Client: The target is a T9SS C-terminal target domain-containing protein from Flavobacteriales.

Target sequence: MFCRVDLSIYPNPVFEFLHVSVSNDVIGESYQIVNQLGQVVLTGKIDNKNLILDLANIEKGIYILEVQTVKKELFKIL

Starting antibody Fv: VH: QVKLVQSGAEVKKPGASVKVSCKASGYPFTSLMLAWVRQAPGQGLEWIGEIRISKDKTNYAQKFQGRATMTADTSTSTVYMELSSLRSEDTAVYYCARVLKSKLNYDVWGQGTTVTVSS VL: DIQMTQSPSSLSASVGDRVTITCQASQDIKDLLNWYQQKPGKAPKLLIYYGDSLQSGVPSRFSGSGSGTDYTFTISSLQPEDIATYYCQQHFSDRRTFGGGTKVEIK

In silico complex, binder last:
Amino acid sequence: MFCRVDLSIYPNPVFEFLHVSVSNDVIGESYQIVNQLGQVVLTGKIDNKNLILDLANIEKGIYILEVQTVKKELFKIL
Amino acid sequence: QVKLVQSGAEVKKPGASVKVSCKASGYPFTSLMLAWVRQAPGQGLEWIGEIRISKDKTNYAQKFQGRATMTADTSTSTVYMELSSLRSEDTAVYYCARVLKSKLNYDVWGQGTTVTVSS
Amino acid sequence: DIQMTQSPSSLSASVGDRVTITCQASQDIKDLLNWYQQKPGKAPKLLIYYGDSLQSGVPSRFSGSGSGTDYTFTISSLQPEDIATYYCQQHFSDRRTFGGGTKVEIK
Repeated sequence: MFCRVDLSIYPNPVFEFLHVSVSNDVIGESYQIVNQLGQVVLTGKIDNKNLILDLANIEKGIYILEVQTVKKELFKIL
Repeated sequence: QVKLVQSGAEVKKPGASVKVSCKASGYPFTSLMLAWVRQAPGQGLEWIGEIRISKDKTNYAQKFQGRATMTADTSTSTVYMELSSLRSEDTAVYYCARVLKSKLNYDVWGQGTTVTVSS
Repeated sequence: DIQMTQSPSSLSASVGDRVTITCQASQDIKDLLNWYQQKPGKAPKLLIYYGDSLQSGVPSRFSGSGSGTDYTFTISSLQPEDIATYYCQQHFSDRRTFGGGTKVEIK
């Protein structure tokens, strides 16, 4: 399994807008945000090396951003 | 299709306040996020702040904290920017702009409102 | 607040010339940078977002590049209609800031 996708998120913790930076080799892939119960609360496509996710309507808590099944970033929404 | 129409020119004395309006149409008003940017004669663009209407959440440049106040009136689909304690340096064209939340850029602009502060 | 230092403040070039404008941020802004064009008497118009992505409907002679603190805006072949002032803007911080602008004129 090849797991060298660069994935950065900021700020962490985040209030409103999560900035996501990815390597070019995942452009065209899907992402999802998963809560602590394993529920998917947001999905989308990666169409640029930079993404901005509007989290204003997502409940406060701990979440995981997933890109492909092996790359995950833990973050907190305030 | 979002359209932003601003109020007309204002002439004010130092120490007064001004309230500039920005009427939005062509999109659900409460879903908008708007910014205010000003430009003094012959000068560059200066960011004042942003408002997320659905949450009545405002964010101001440090320079304008305590002087600028943005509010929204959903019944008229209008955002206001009020600047208090005016000085001659506040003479500028004041723009409102729609914040495209997916990219955090300003893709629709109002026509601008000239505010002149003179004694 | 993040400071954006834009250079040069003005330039003159001939039609067909390559024009380069730079912006330097006071800290790493992670490519979160827009470029706007403002023609005299008009509101600004977005040209470039994310430092290097071309806005829909914008001619391909406009481009952006850079990373970290150093960003470049280029007009590959200057046209008469490109007379304007160009501004960078960072949106890494909640308190967005503009560069000082670069006035572009034709010789």

Consultant: All structures and binding changes here are computed predictions, unconfirmed by measurement.

Client: Numbering each chain sequentially, the first trial puts lysine in place of VH Arg52 and valine in place of VL Phe92. The arginine salt-bridges target Glu16 and Asp54 and touches Ala56; the phenylalanine rests on target Tyr10. Is binding tighter or looser?

Consultant: Looser, by prediction, so the starting design remains the parent, the best so far. Lysine keeps both bridges but loses target Ala56, while valine still meets target Tyr10. Smaller side chains may fit less snugly, though either could be responsible.

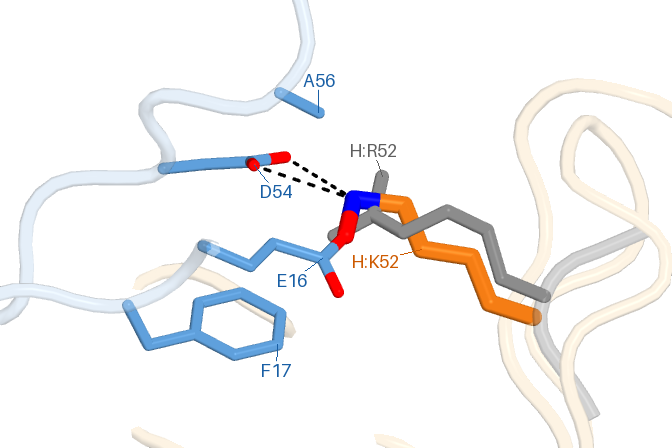
Lysine in place of VH Arg52 near target Glu16, Asp54 and Ala56, with the old side chain gray, the new orange and target residues blue. Throughout, dashed lines are the polar contacts of just the one model drawn; the text counts only contacts that most of the models share.

Client: Next is isoleucine in place of VH Leu104, which lies against target Phe17 and Ile52. Is it true that this binds more poorly than the parent?

Consultant: No, predicted binding is comparable, and the parent stays. Isoleucine reaches the same residues, suggesting that this hydrophobic patch accepts either branching pattern.

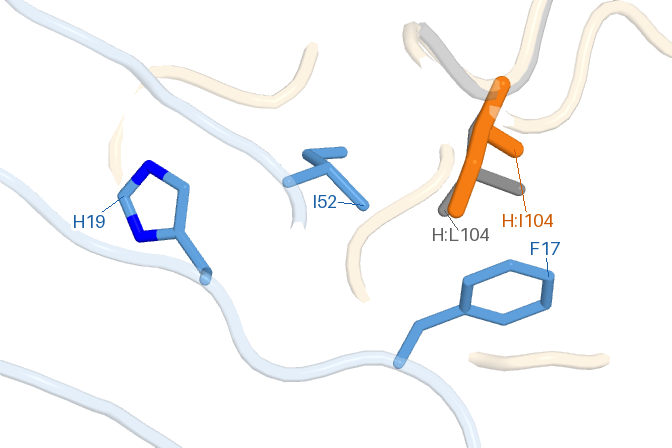
Isoleucine in place of VH Leu104, near target Phe17, His19 and Ile52.

Client: VH Lys55 touches target Ala56 and hydrogen-bonds to its backbone. True or false: tryptophan in its place costs binding.

Consultant: False; modelled binding is retained, without a gain to carry forward. The ring lies against target Phe15, Glu16 and Ala56, perhaps offsetting the lost hydrogen bond.

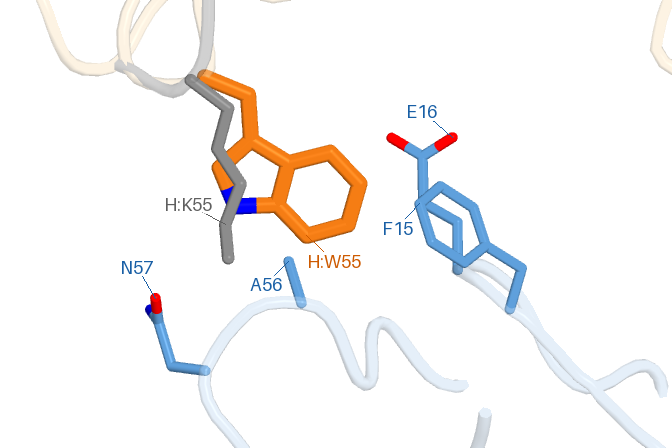
Tryptophan in place of VH Lys55, near target Phe15, Glu16 and Ala56.

Client: Take arginine in place of both VH Lys103, which grazes target Ile52, and VL Lys30, which contacts target Tyr10. Tighter or looser?

Consultant: Neither; it is predicted to bind about as well, so both lysines stay. VL Arg30 keeps target Tyr10 and adds a hydrogen bond to target Ser8, while VH Arg103 remains peripheral. VH Lys57 loses its packing against target Glu16.

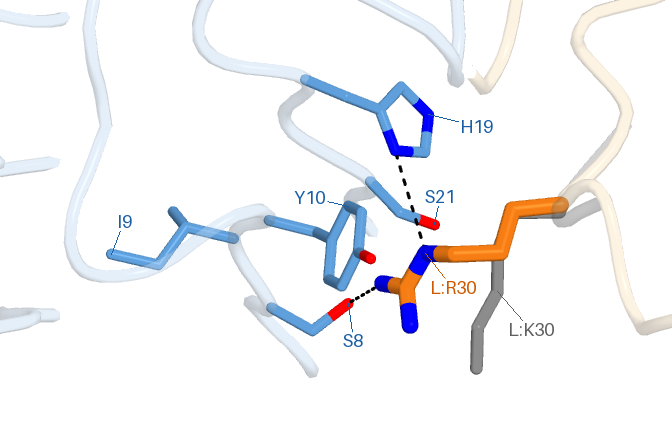
Arginine in place of VL Lys30, near target Ser8, Tyr10 and His19.

Client: Now tyrosine in place of VH Lys101, which leans on target Phe17, and asparagine in place of VL Asp31, which has no stable contact. Does this bind more poorly?

Consultant: Yes, in the prediction, and the pair is dropped. Tyrosine touches target Phe17 and Asp54, and asparagine remains unengaged. Removing a positive charge near that target aspartate may hurt, but the replacements are not separated.

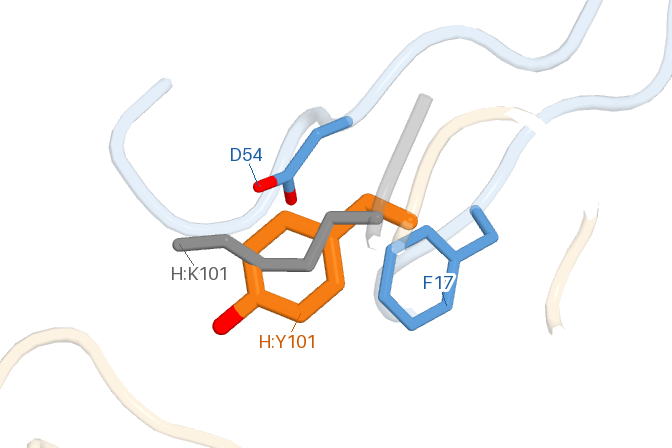
Tyrosine in place of VH Lys101, near target Phe17 and Asp54.

Client: Consider histidine in place of VH Lys55, the partner of target Ala56, with tyrosine in place of VH Leu104, on target Phe17 and Ile52. True or false: binding suffers.

Consultant: True; predicted binding falls sharply, and the parent stands. No reliable bound arrangement emerges, so contacts cannot explain it. Tyrosine might be too bulky or polar for the patch, but histidine could also contribute.

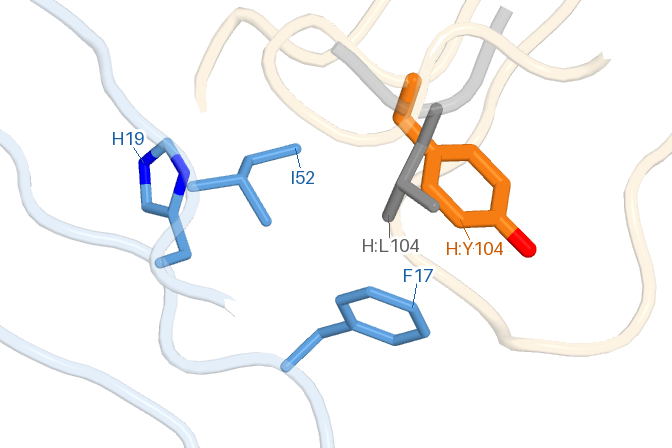
Tyrosine in place of VH Leu104, near target Phe17, His19 and Ile52.

Client: VL Lys30 and VL Phe92 both touch target Tyr10. With glutamate in place of the first and aspartate in place of the second, is binding tighter or looser?

Consultant: Far looser, as computed, so neither is kept. The binder cannot be placed with confidence. Two carboxylates plausibly make poor partners for an aromatic ring, being costly to strip of water.

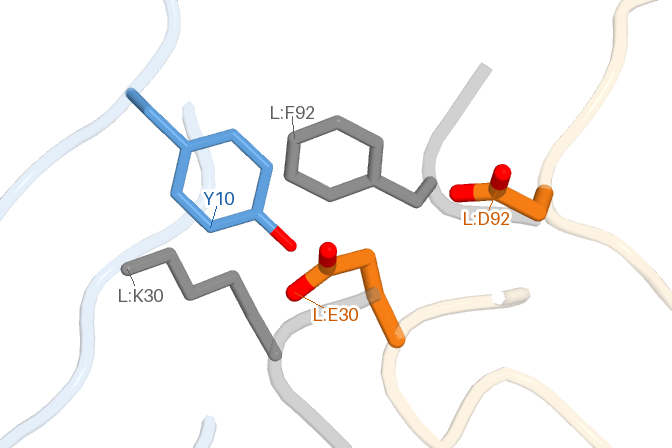
Glutamate in place of VL Lys30 and aspartate in place of VL Phe92, near target Tyr10.

Client: What about isoleucine alone in place of VL Phe92, against target Tyr10? Is it true that it binds more poorly?

Consultant: No, it is predicted to bind more strongly and becomes the parent. Isoleucine still meets target Tyr10, though VH Lys57 stops packing against target Glu16. The contacts do not explain the gain; isoleucine's shape may simply fit the ring better.

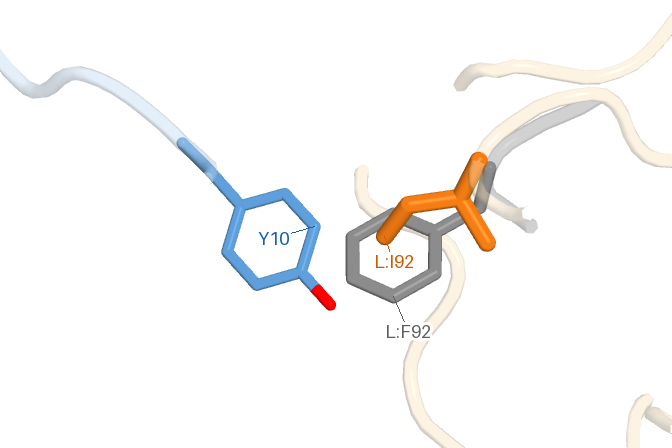
Isoleucine in place of VL Phe92, near target Tyr10.

Client: Next come tryptophan in place of VH Met33, which contacts target Phe17, and tyrosine in place of VL Lys30, beside target Tyr10. True or false: they cost binding.

Consultant: True; the computed loss is large, and both are discarded. There is no trustworthy complex to inspect, so crowding by the larger rings is only a guess.

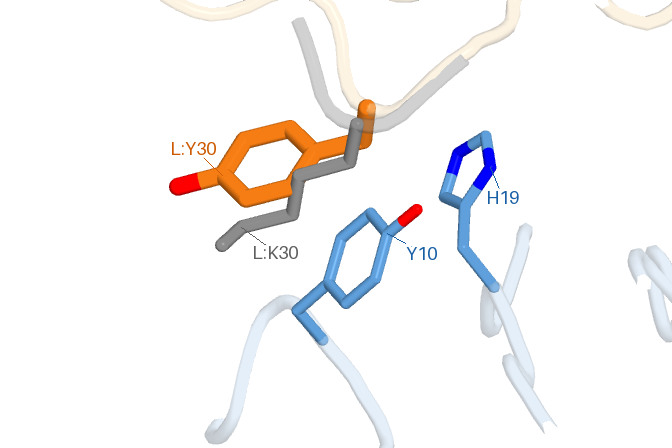
Tyrosine in place of VL Lys30, near target Tyr10 and His19.

Client: At those same contacts, take glutamine in place of VH Met33 and phenylalanine in place of VL Lys30. Tighter or looser?

Consultant: Much looser in the model, leaving the parent unchanged. Both still reach their aromatic partners, but VH Lys57 loses its salt bridge to target Glu16, and VL Ser53 its hydrogen bond to target Asn48. Either replacement might shift how the binder sits.

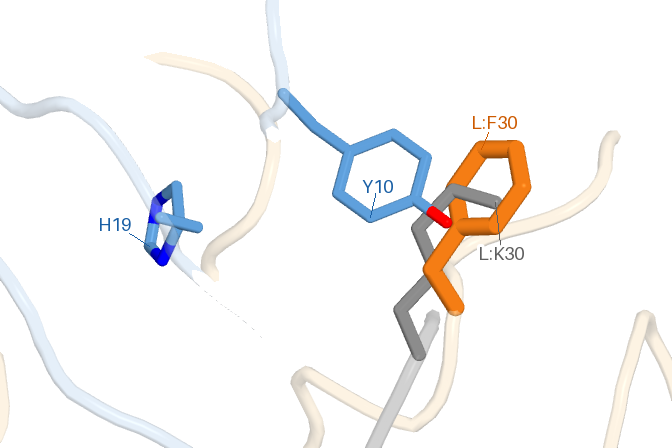
Phenylalanine in place of VL Lys30, near target Tyr10 and His19.

Client: In this parent, VL Asp31 salt-bridges target Lys49, and VL Ser53 hydrogen-bonds to target Asn48. Is binding poorer with glutamate in place of the aspartate and valine in place of the serine?

Consultant: No, expected binding is comparable, and the parent stays. Neither new residue holds a steady contact, which suggests those polar links are dispensable.

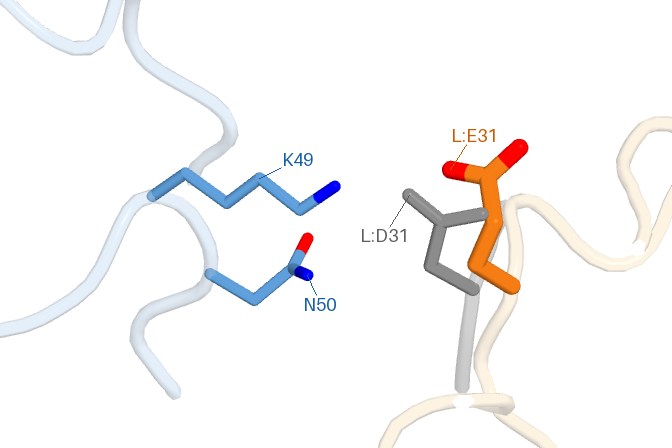
Glutamate in place of VL Asp31, near target Lys49 and Asn50.

Client: True or false: isoleucine in place of VH Thr30, which has no lasting target contact, costs binding.

Consultant: False; predicted binding holds level, and threonine stays. Isoleucine does not engage the target either, probably because it is too distant.

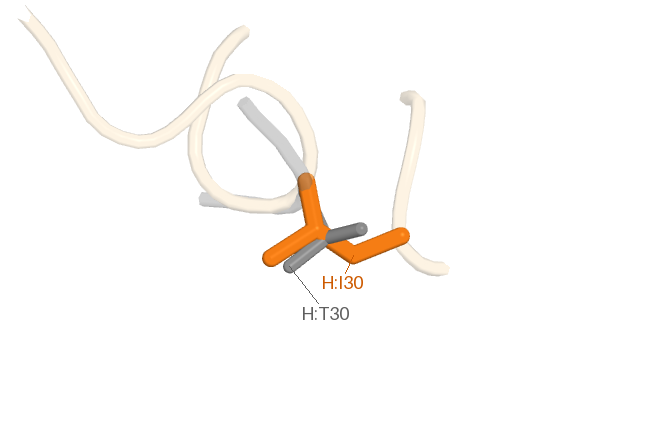
Isoleucine in place of VH Thr30, with no target residue close enough to draw.

Client: Now arginine alone in place of VL Lys30, on target Tyr10. Tighter or looser?

Consultant: Tighter, by prediction, making this the parent. Arginine keeps target Tyr10, lies against target His19 and hydrogen-bonds to target Ser8 and His19. VL Leu32 and VL Tyr50 also gain contacts with target Ile52. Arginine's flat, branched tip probably spans partners that lysine cannot. The earlier trial that came out level also had VH Arg103 and VL Phe92, and either might have masked the benefit.

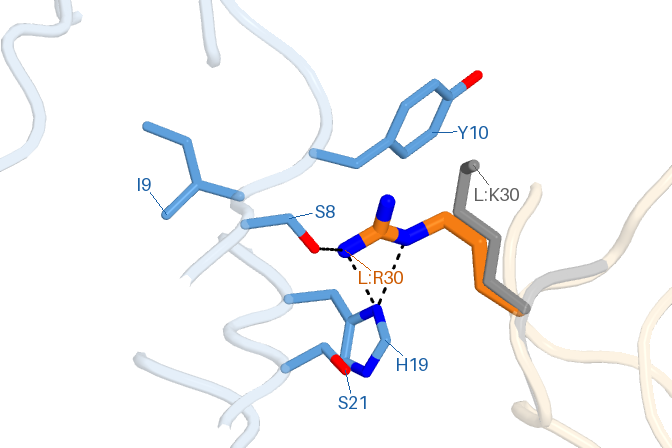
Arginine in place of VL Lys30, near target Ser8, Tyr10 and His19.

Client: VL Asp52 forms a salt bridge with target Lys49. Is it true that leucine in its place weakens binding?

Consultant: Yes, modelled binding is far weaker, so aspartate stays. Leucine finds no steady partner, and VL Arg30 loses its hold on target Ser8 and His19. The bridge may help position the whole VL side.

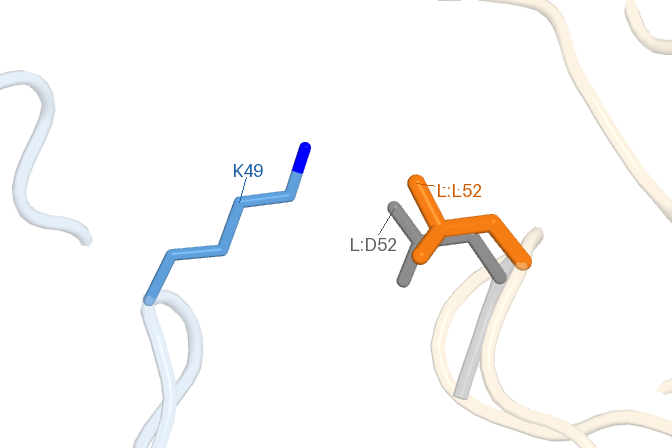
Leucine in place of VL Asp52, near target Lys49.

Client: Take phenylalanine in place of VL Tyr50 and asparagine in place of VL Ser53. The tyrosine covers target Asn48, Asn50 and Ile52 and hydrogen-bonds to that isoleucine's backbone; the serine bonds to target Asn48. True or false: binding is lost.

Consultant: False; the pair gains predicted binding and is carried forward. Phenylalanine covers the same residues without the hydrogen bond, and asparagine only brushes target Asn48. The ring seems to matter more than its hydroxyl, but the contacts do not account for the gain, and neither replacement can be credited alone.

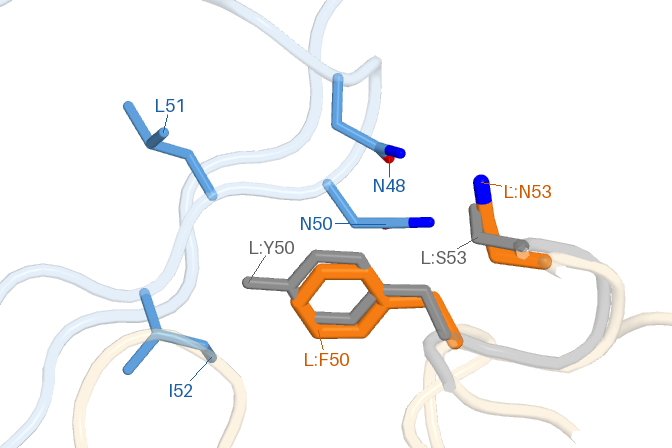
Phenylalanine in place of VL Tyr50 and asparagine in place of VL Ser53, near target Asn48, Asn50 and Ile52.

Client: With aspartate in place of VH Lys101, which rests on target Phe17, is binding tighter or looser?

Consultant: Looser, as computed, so lysine stays. Aspartate still touches target Phe17 but sits close to target Asp54, where like charges probably repel.

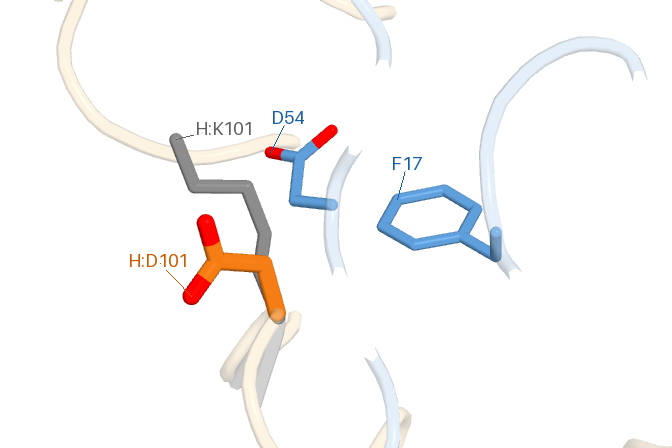
Aspartate in place of VH Lys101, near target Phe17 and Asp54.

Client: Which design is best overall?

Consultant: The one with Arg30, Phe50, Asn53 and Ile92 in VL, and VH unchanged. It is predicted to bind far better than the start, with a confidently modelled interface.

Its sequence: VH: QVKLVQSGAEVKKPGASVKVSCKASGYPFTSLMLAWVRQAPGQGLEWIGEIRISKDKTNYAQKFQGRATMTADTSTSTVYMELSSLRSEDTAVYYCARVLKSKLNYDVWGQGTTVTVSS VL: DIQMTQSPSSLSASVGDRVTITCQASQDIRDLLNWYQQKPGKAPKLLIYFGDNLQSGVPSRFSGSGSGTDYTFTISSLQPEDIATYYCQQHISDRRTFGGGTKVEIK

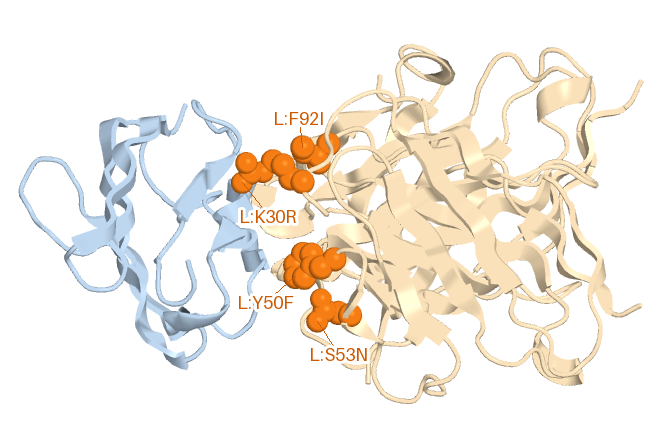
The whole final complex, with the target pale blue, the binder pale orange and side chains that differ from the start as orange spheres.

Client: What does this target want from a binder?

Consultant: The predictions favor close packing on its exposed strands, flanked by complementary charges. In VL, that means arginine at 30 for target Ser8, Tyr10 and His19, isoleucine at 92 for target Tyr10, an aromatic ring at 50 over target Asn48, Asn50 and Ile52, and aspartate at 52 for target Lys49.

In VH, they favor medium-sized hydrophobic residues at 33 and 104 against target Phe17, Lys101 beside that ring, and positive charge from Arg52 and Lys57 facing the acidic patch of target Glu16 and Asp54.

They argue against an acid at VH 101 and against losing the bridge at VL 52. More tentatively, since these came in pairs, they disfavor acids beside target Tyr10, aromatic rings at VL 30, and bulky or polar replacements at VH 33 and 104.